# A helical minibinder on a phosphoribosyltransferase

The starting design is an 89-residue helical minibinder that sits against helices and loops of a phosphoribosyltransferase from Actinomycetes.

Target: MPETLAPTIPAPFAARTVERLSVPETSRRERVIHSLDGLEQPVRMADLTSAGQELWKKSNEEMELGPIDYLLGLDAGGIIPTLALAQAAGLPYKIAWKLHLPLEGMVQFSEPHARRTDVYAYGITRGSRVLIVDDEITTGETLANLTQRLRGAGAIPLGAVCLVEDKRHAGRHRLAGLGLPLTSLHSIQADR

Starting design: TYELFVRVYSRFLRLFAASGGRPNSDELQRAFEAADPDLAREFRAFLDENGYDDYDDFFVSDEAFRLLDALLDEFGGDSDAMYEYLRRR

The two are predicted to dock like this:
Amino acid sequence: MPETLAPTIPAPFAARTVERLSVPETSRRERVIHSLDGLEQPVRMADLTSAGQELWKKSNEEMELGPIDYLLGLDAGGIIPTLALAQAAGLPYKIAWKLHLPLEGMVQFSEPHARRTDVYAYGITRGSRVLIVDDEITTGETLANLTQRLRGAGAIPLGAVCLVEDKRHAGRHRLAGLGLPLTSLHSIQADR
Amino acid sequence: TYELFVRVYSRFLRLFAASGGRPNSDELQRAFEAADPDLAREFRAFLDENGYDDYDDFFVSDEAFRLLDALLDEFGGDSDAMYEYLRRR
């Protein structure tokens, strides 16, 4: 009797750090890479779907979110996890882009100071309940700045969700000082 | 100022954990002020003296970033160890 072919079993999410070959002096020399970024291998949709479902489940276990109007993902690394999470949660999404356009409801924030890159979210209205999504959190500076700007526009950032938390930095705790919870799918620890 | 930061931040983290990570910073700040009014008064004086408009203005600042990094360095970059220490105080 032949073994029935097992259904496609999603591979576990994985992440690691690599040293970048070319980086501006003031920028971070390390880059987190992961199994959903499509860098080293093609990404199967089953793996993306599974990660989105796991992240959504973990978010609900760790946070009291209440109603969510939309996800807000960050260009570019946040786009993929935003789509996966939106599908798992049945939620609409928006993306904050590095595109300065003449659109209404703009919220502008900056990525880390080393190479200042302005990011823009459009169509932000007062009372919007927003769950923020990114692929990687390190220092939490980008999300801290975004959180302050969303609140300044009258929106309600409910929390942040990411694929990878680099616990060699205190991003989670920086966000907690702002009252912003963080859920991560995977953590990178300091070497022991 | 580092010692003040550590005391304030430890209290915030404990209160945040006790709230179940609720996304309401006004409630967190009020809980902090109710739980430790002397520390809150000291922290408010610090904010005023250094030109910070409110708690969030400080927590997003480069100064708060540097202070948190300095604290993390005392734990060898192990943010879980740092959190456990702060939570237990």

The binder's Y9, L13, M82 and Y83 gather around the target's H173. Its F16 and P23 rest against target P181, F59 and V60 cover target L178, and F65 and L68 meet target R174. Salt bridges join binder D56 to target R151 and binder D80 to target K167.

All structures and binding outcomes here come from computation, and none is measured. Each variant makes one or two swaps in the binder and is compared with the template, meaning the best design so far.

## The loops and rim

Q: Could P23E weaken the interaction with the target?

A: Yes, it is predicted to. P23 lies in the loop after helix 1, nestled against the target's L158 and P181. With glutamate there, no reliable bound arrangement emerges, perhaps because a charge is costly to bury against two nonpolar side chains.

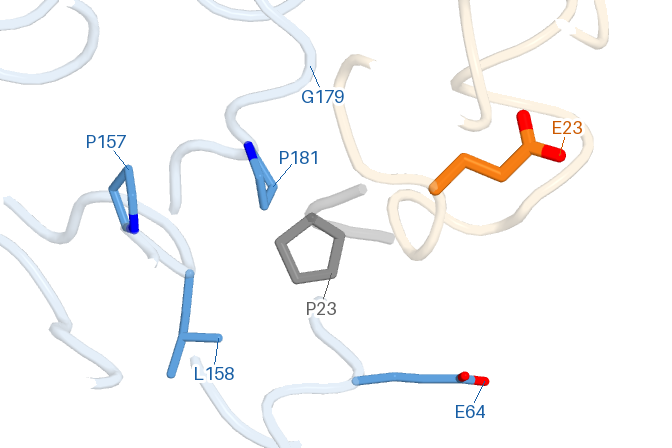
P23E overlaid on the template's pose, with the old side chain gray, the new one orange and target residues, including L158 and P181, blue. The close-ups each come from a single predicted structure, whose polar contacts are dashed; the description keeps to bonds found in a majority of the models.

Q: Is binding gained or reduced with D78T?

A: Reduced, by prediction. D78, in the loop before helix 6, only grazes the target's K167 and A190, yet threonine leaves the binder's placement uncertain. Aspartate may help shape the start of that helix, though the contacts don't settle it.

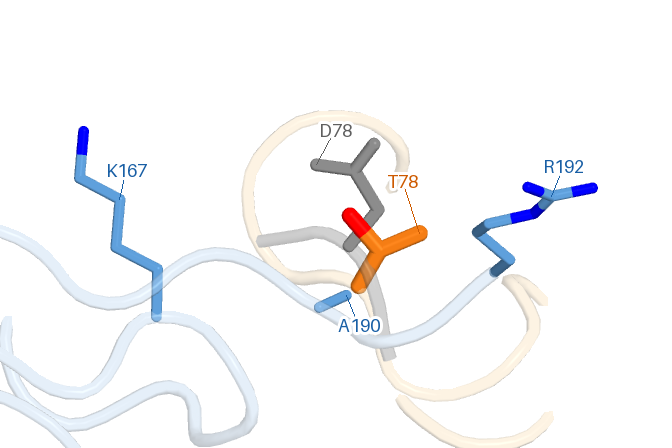
D78T beside target K167, A190 and R192.

Q: What's the effect of S25R on binding?

A: Neutral, as modelled. S25 on helix 2 hardly reaches the target's R151 and L178. Arginine lies against target R151, but this brings two positive charges together, so packing and repulsion may cancel. The template keeps serine.

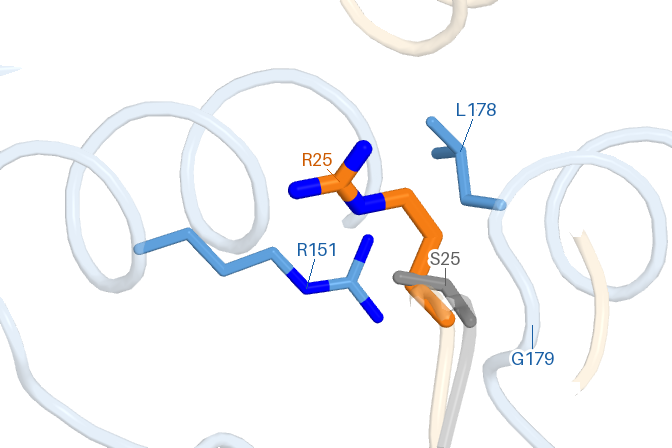
S25R with target R151, L178 and G179.

Q: S61W would impair recognition of the target. True?

A: True, and the predicted loss is large. S61, in the loop between helices 4 and 5, just brushes target R174. The tryptophan variant cannot be placed with confidence, possibly because the bulky ring disturbs the turn.

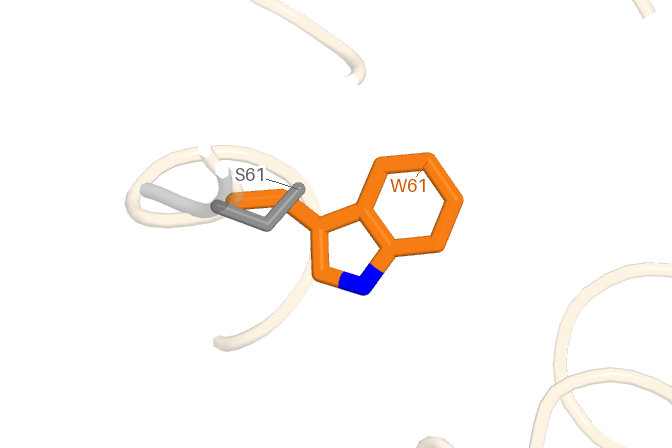
S61W, with no target residue near enough to draw.

Q: Does G21N favour binding or disfavour it?

A: The prediction favours it. The loop glycine skims target P181, and asparagine adds only a faint contact with target E62. Elsewhere, the binder's F65 backbone gains a hydrogen bond to target R174, so the benefit may be indirect. G21N joins the template.

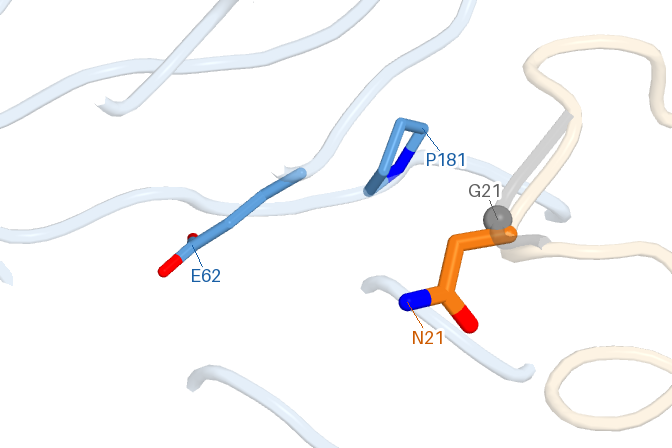
G21N near target E62 and P181.

Q: Could D62A weaken the interaction?

A: Unlikely; predicted binding stays similar. Alanine removes a negative charge on helix 5 near the target's E141 and makes no lasting contact itself. Meanwhile, binder R22 loses its salt bridge to target E64, which may offset any relief from repulsion. The swap is not kept.

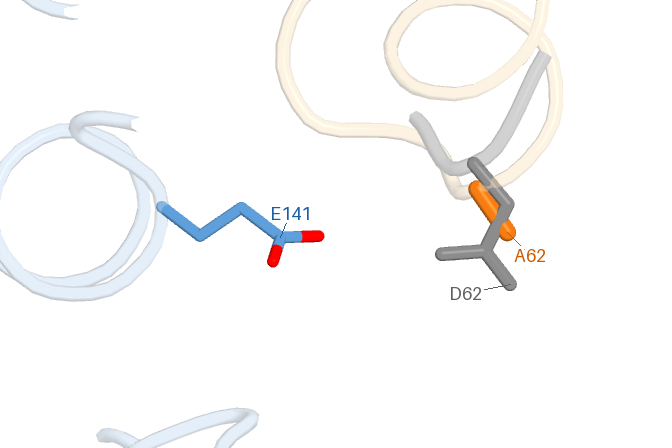
D62A near target E141.

## The patches around target P181 and H173

Q: Is binding gained or reduced with P23K?

A: Sharply reduced, in the model. Proline's fit against target L158 and P181 gives way to a complex with no dependable arrangement. Both charges have now fared poorly here, suggesting that the patch suits a compact, nonpolar residue.

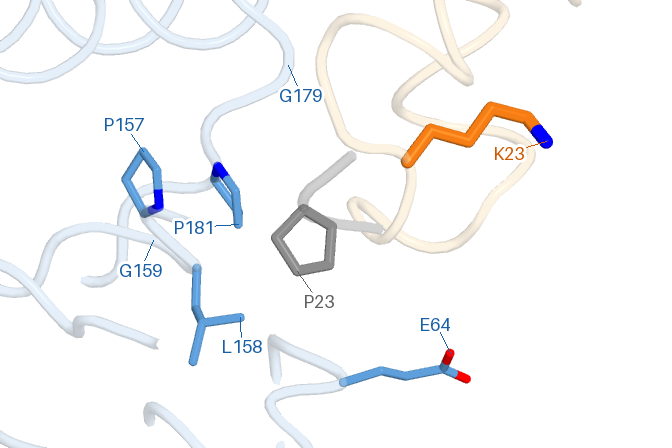
P23K overlaid on the template's pose, near target E64, L158 and P181.

Q: What do Y9F and P23A together do to binding?

A: Positive, by a large predicted margin. On helix 1, F9 keeps a ring against target H173 but gives up tyrosine's hydrogen bonds to the target backbone at H173 and R174, and its contact with target G177. A23 preserves the packing against target L158 and P181.

Elsewhere, binder F65 picks up target T139, while binder F65 and D69 lose polar links to target R174, and binder S79 loses one to target H173. Shedding a buried hydroxyl or relaxing the loop could explain the gain, but neither swap is tested alone. Both enter the template.

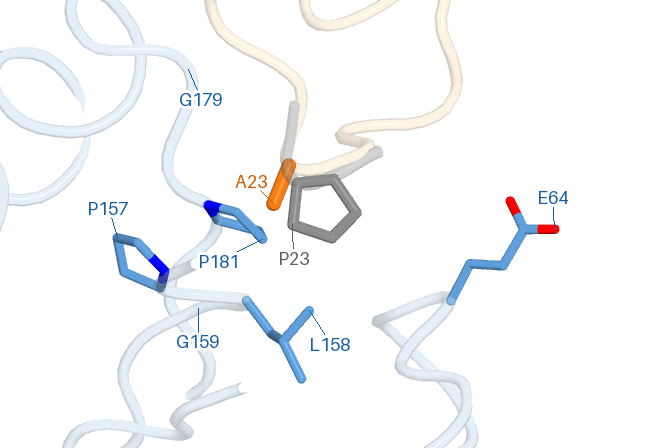
P23A with target residues including L158, G179 and P181.

Q: D80E with M82L would impair recognition. True?

A: True, modelled recognition suffers badly. On helix 6, E80 retains the salt bridge to target K167 and also leans on it, while L82 meets target H173 as methionine does. However, binder L13 loses touch with that histidine, and binder S79 trades packing on target A170 for a hydrogen bond to it. The cluster may be sensitive to side-chain shape, though either swap could be responsible.

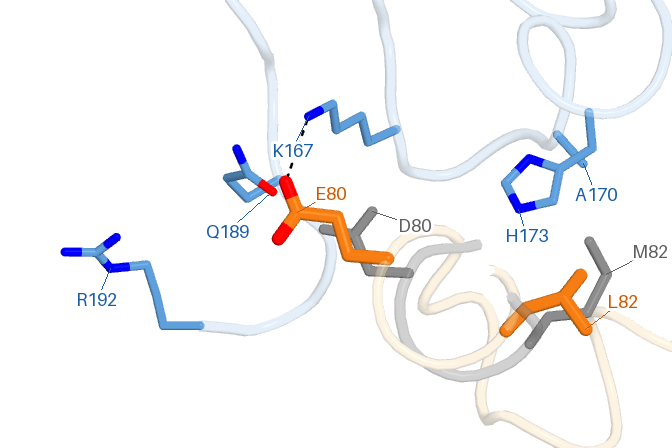
D80E and M82L near target K167, A170 and H173.

## Along the target stretch from A170 to P181

Q: Do F59Y and D78E favour binding or disfavour it?

A: They strongly disfavour it, as computed. Y59 on helix 4 covers target G177 and L178 just as phenylalanine does, while E78 keeps only a trace of aspartate's contact with target A190. A hydroxyl on a nonpolar surface or an altered loop could be costly, but these small contact changes don't explain so large a drop.

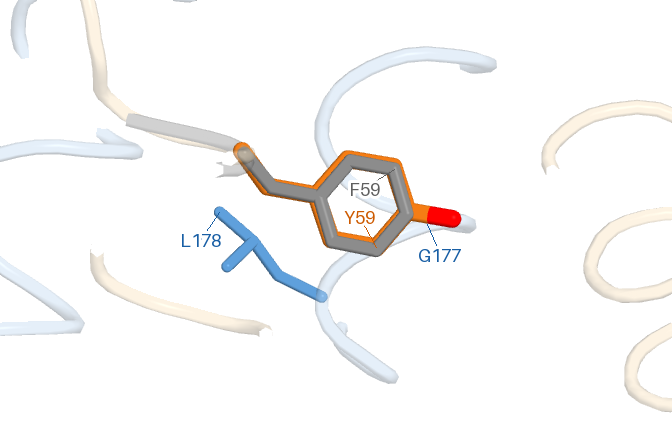
F59Y against target G177 and L178.

Q: Could N21D with L28I weaken the interaction?

A: Yes, weaker binding is expected. Binder residue 21 grazes target P181 either way. On helix 2, isoleucine loses leucine's light contacts with target A176, G177 and G179, although binder S25 gains a hydrogen bond to target R151. The added charge or isoleucine's poorer fit in a helix may be the cause.

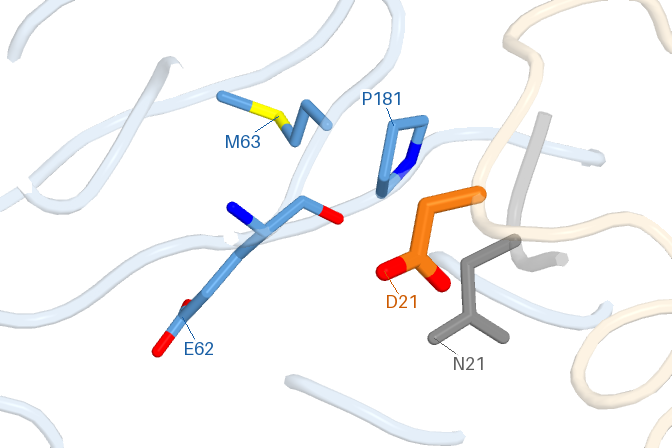
N21D near target E62, M63 and P181.

Q: Is binding gained or reduced with D57E and L68D?

A: Greatly reduced, by prediction, with no trustworthy placement of the binder. In the template, D57 on helix 4 scarcely meets target Q148, whereas L68 on helix 5 lies against target A170 and R174. Replacing that leucine with a short, charged group seems the likelier problem, but the swaps are not separated.

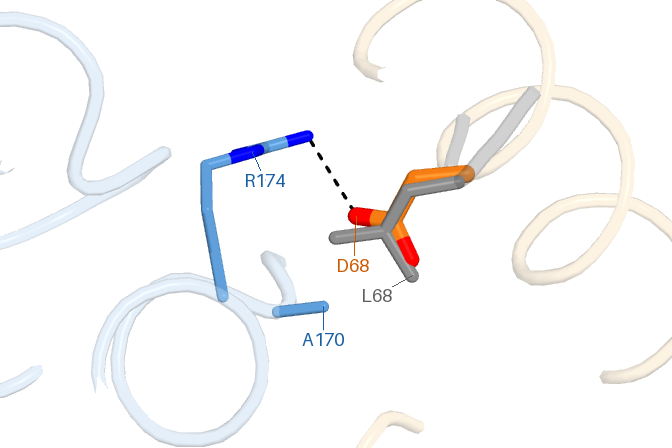
L68D beside target A170 and R174.

## Helix 6 and the target's K167 loop

Q: What's the effect of S79A?

A: Neutral, the model suggests. Serine's hydrogen bonds to the target backbone at K167 and H169 disappear. Alanine keeps the main-chain hydrogen bond with target K167 and sits against both it and target A170, so the hydroxyl appears dispensable. The template retains S79.

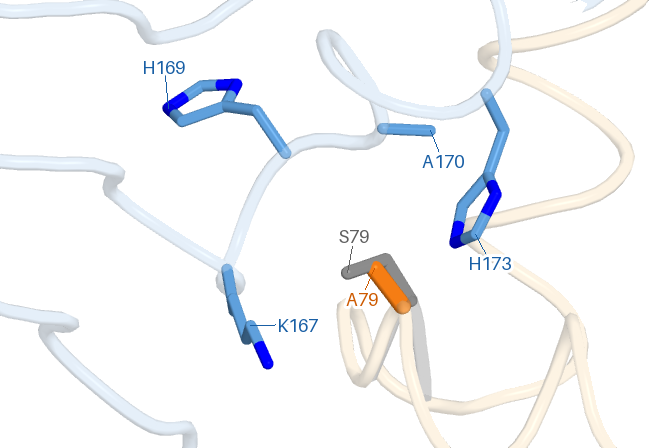
S79A with target K167, H169, A170 and H173.

Q: S79T would impair recognition. True?

A: True, according to the prediction. Threonine still hydrogen-bonds to the backbone of target K167 and rests on target H169 and A170. But the bond between the two main chains is gone, as is binder D78's packing against target A190. Since alanine is tolerated, threonine's branch probably crowds this close approach.

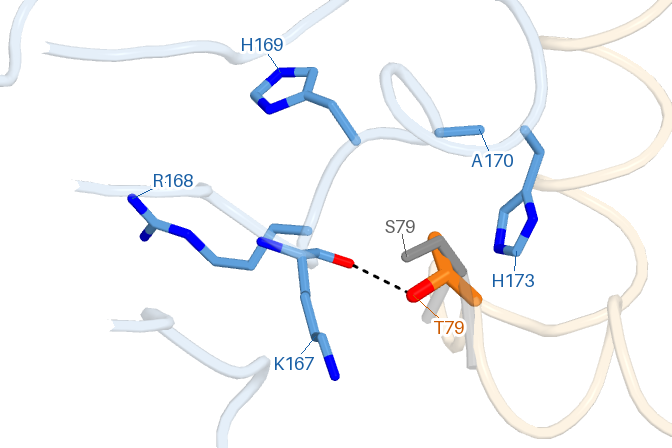
S79T alongside target K167 to A170 and H173.

Q: Does Y83S favour binding or disfavour it?

A: It is predicted to disfavour it. Serine replaces the ring's packing against target H173 with a hydrogen bond. Binder L68 gains contact with that histidine, but binder L13 loses it, and binder S79 no longer rests on target A170. The broad ring seems worth more than the new polar link.

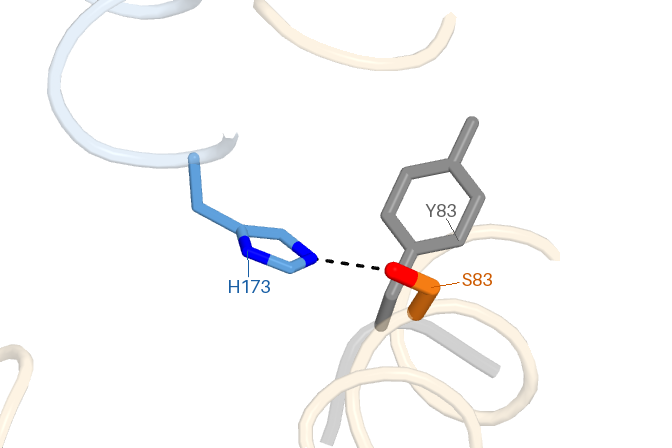
Y83S beside target H173.

## Helix 5 and the target's R174

Q: Could A64G weaken the interaction?

A: Unlikely; it is predicted to strengthen it. Binder A64 only brushes target R174, and glycine has no consistent contact. Around it, binder V60 gains target N145, binder F65 moves from target T139 to A144, and binder D69 replaces D62 as the like charge near target E141. Glycine may let the start of helix 5 settle differently. A64G joins the template.

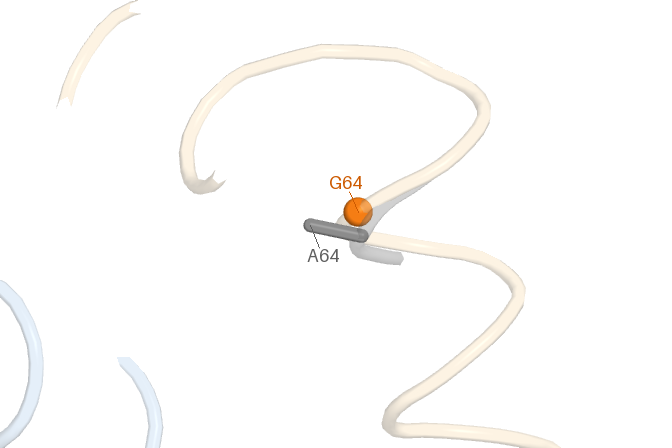
A64G, with no target residue close enough to show.

Q: Is binding gained or reduced with F65L and L72Y?

A: Heavily reduced in the prediction, and the bound arrangement becomes uncertain. In the template, F65 spans target E141, A144 and R174, while L72 meets target H169. Leucine may underfill the first site, or tyrosine may crowd the second.

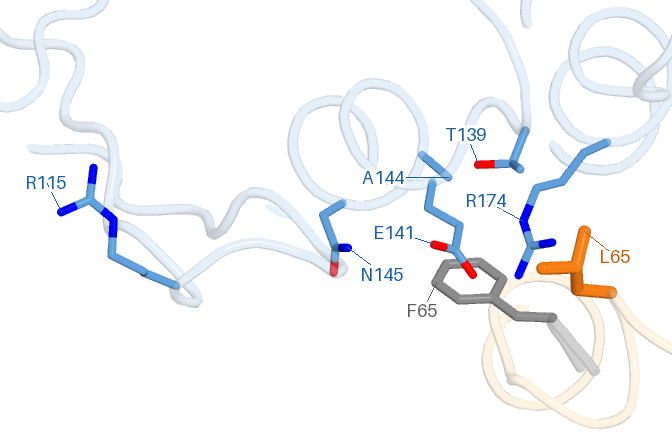
F65L among target residues including E141, A144 and R174.

## The whole interface

The best design carries Y9F, G21N, P23A and A64G. It is predicted to bind far better than the start, with a confidently modelled interface.

Final design: TYELFVRVFSRFLRLFAASGNRANSDELQRAFEAADPDLAREFRAFLDENGYDDYDDFFVSDEGFRLLDALLDEFGGDSDAMYEYLRRR

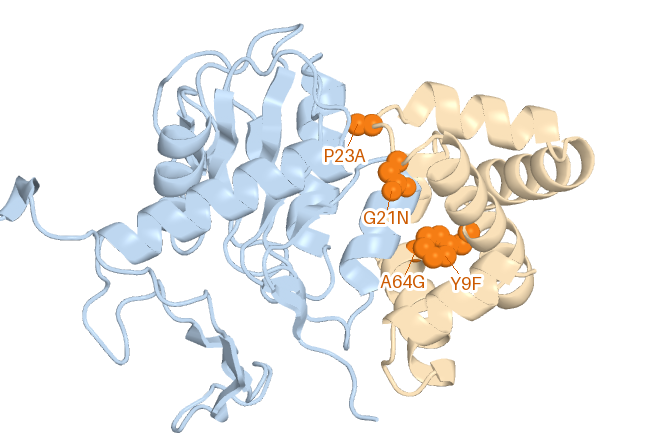
The final complex, with the target pale blue, the binder pale orange and side chains that differ from the start as orange spheres.

The predictions favour a binder that surrounds target H173 with aromatic and nonpolar side chains, here F9, L13, M82 and Y83. They favour binder F16 and a compact nonpolar residue at 23 against target P181, binder F59 and V60 over target L178, and binder F65, L68 and L72 along target R174, A170 and H169. Acidic binder residues D56, D69 and D80 pair with target R151, R174 and K167 respectively. Several of these roles rest on modelled contacts or paired swaps alone.

Small residues are also favoured in the binder: serine or alanine at 79, where the backbones meet, and glycine at 64. In its loops, the predictions prefer asparagine at 21 and aspartate at 78. They argue against charge at 23, tryptophan at 61, branching at 79, trading the ring at 83 for serine and, less certainly, charge at 68.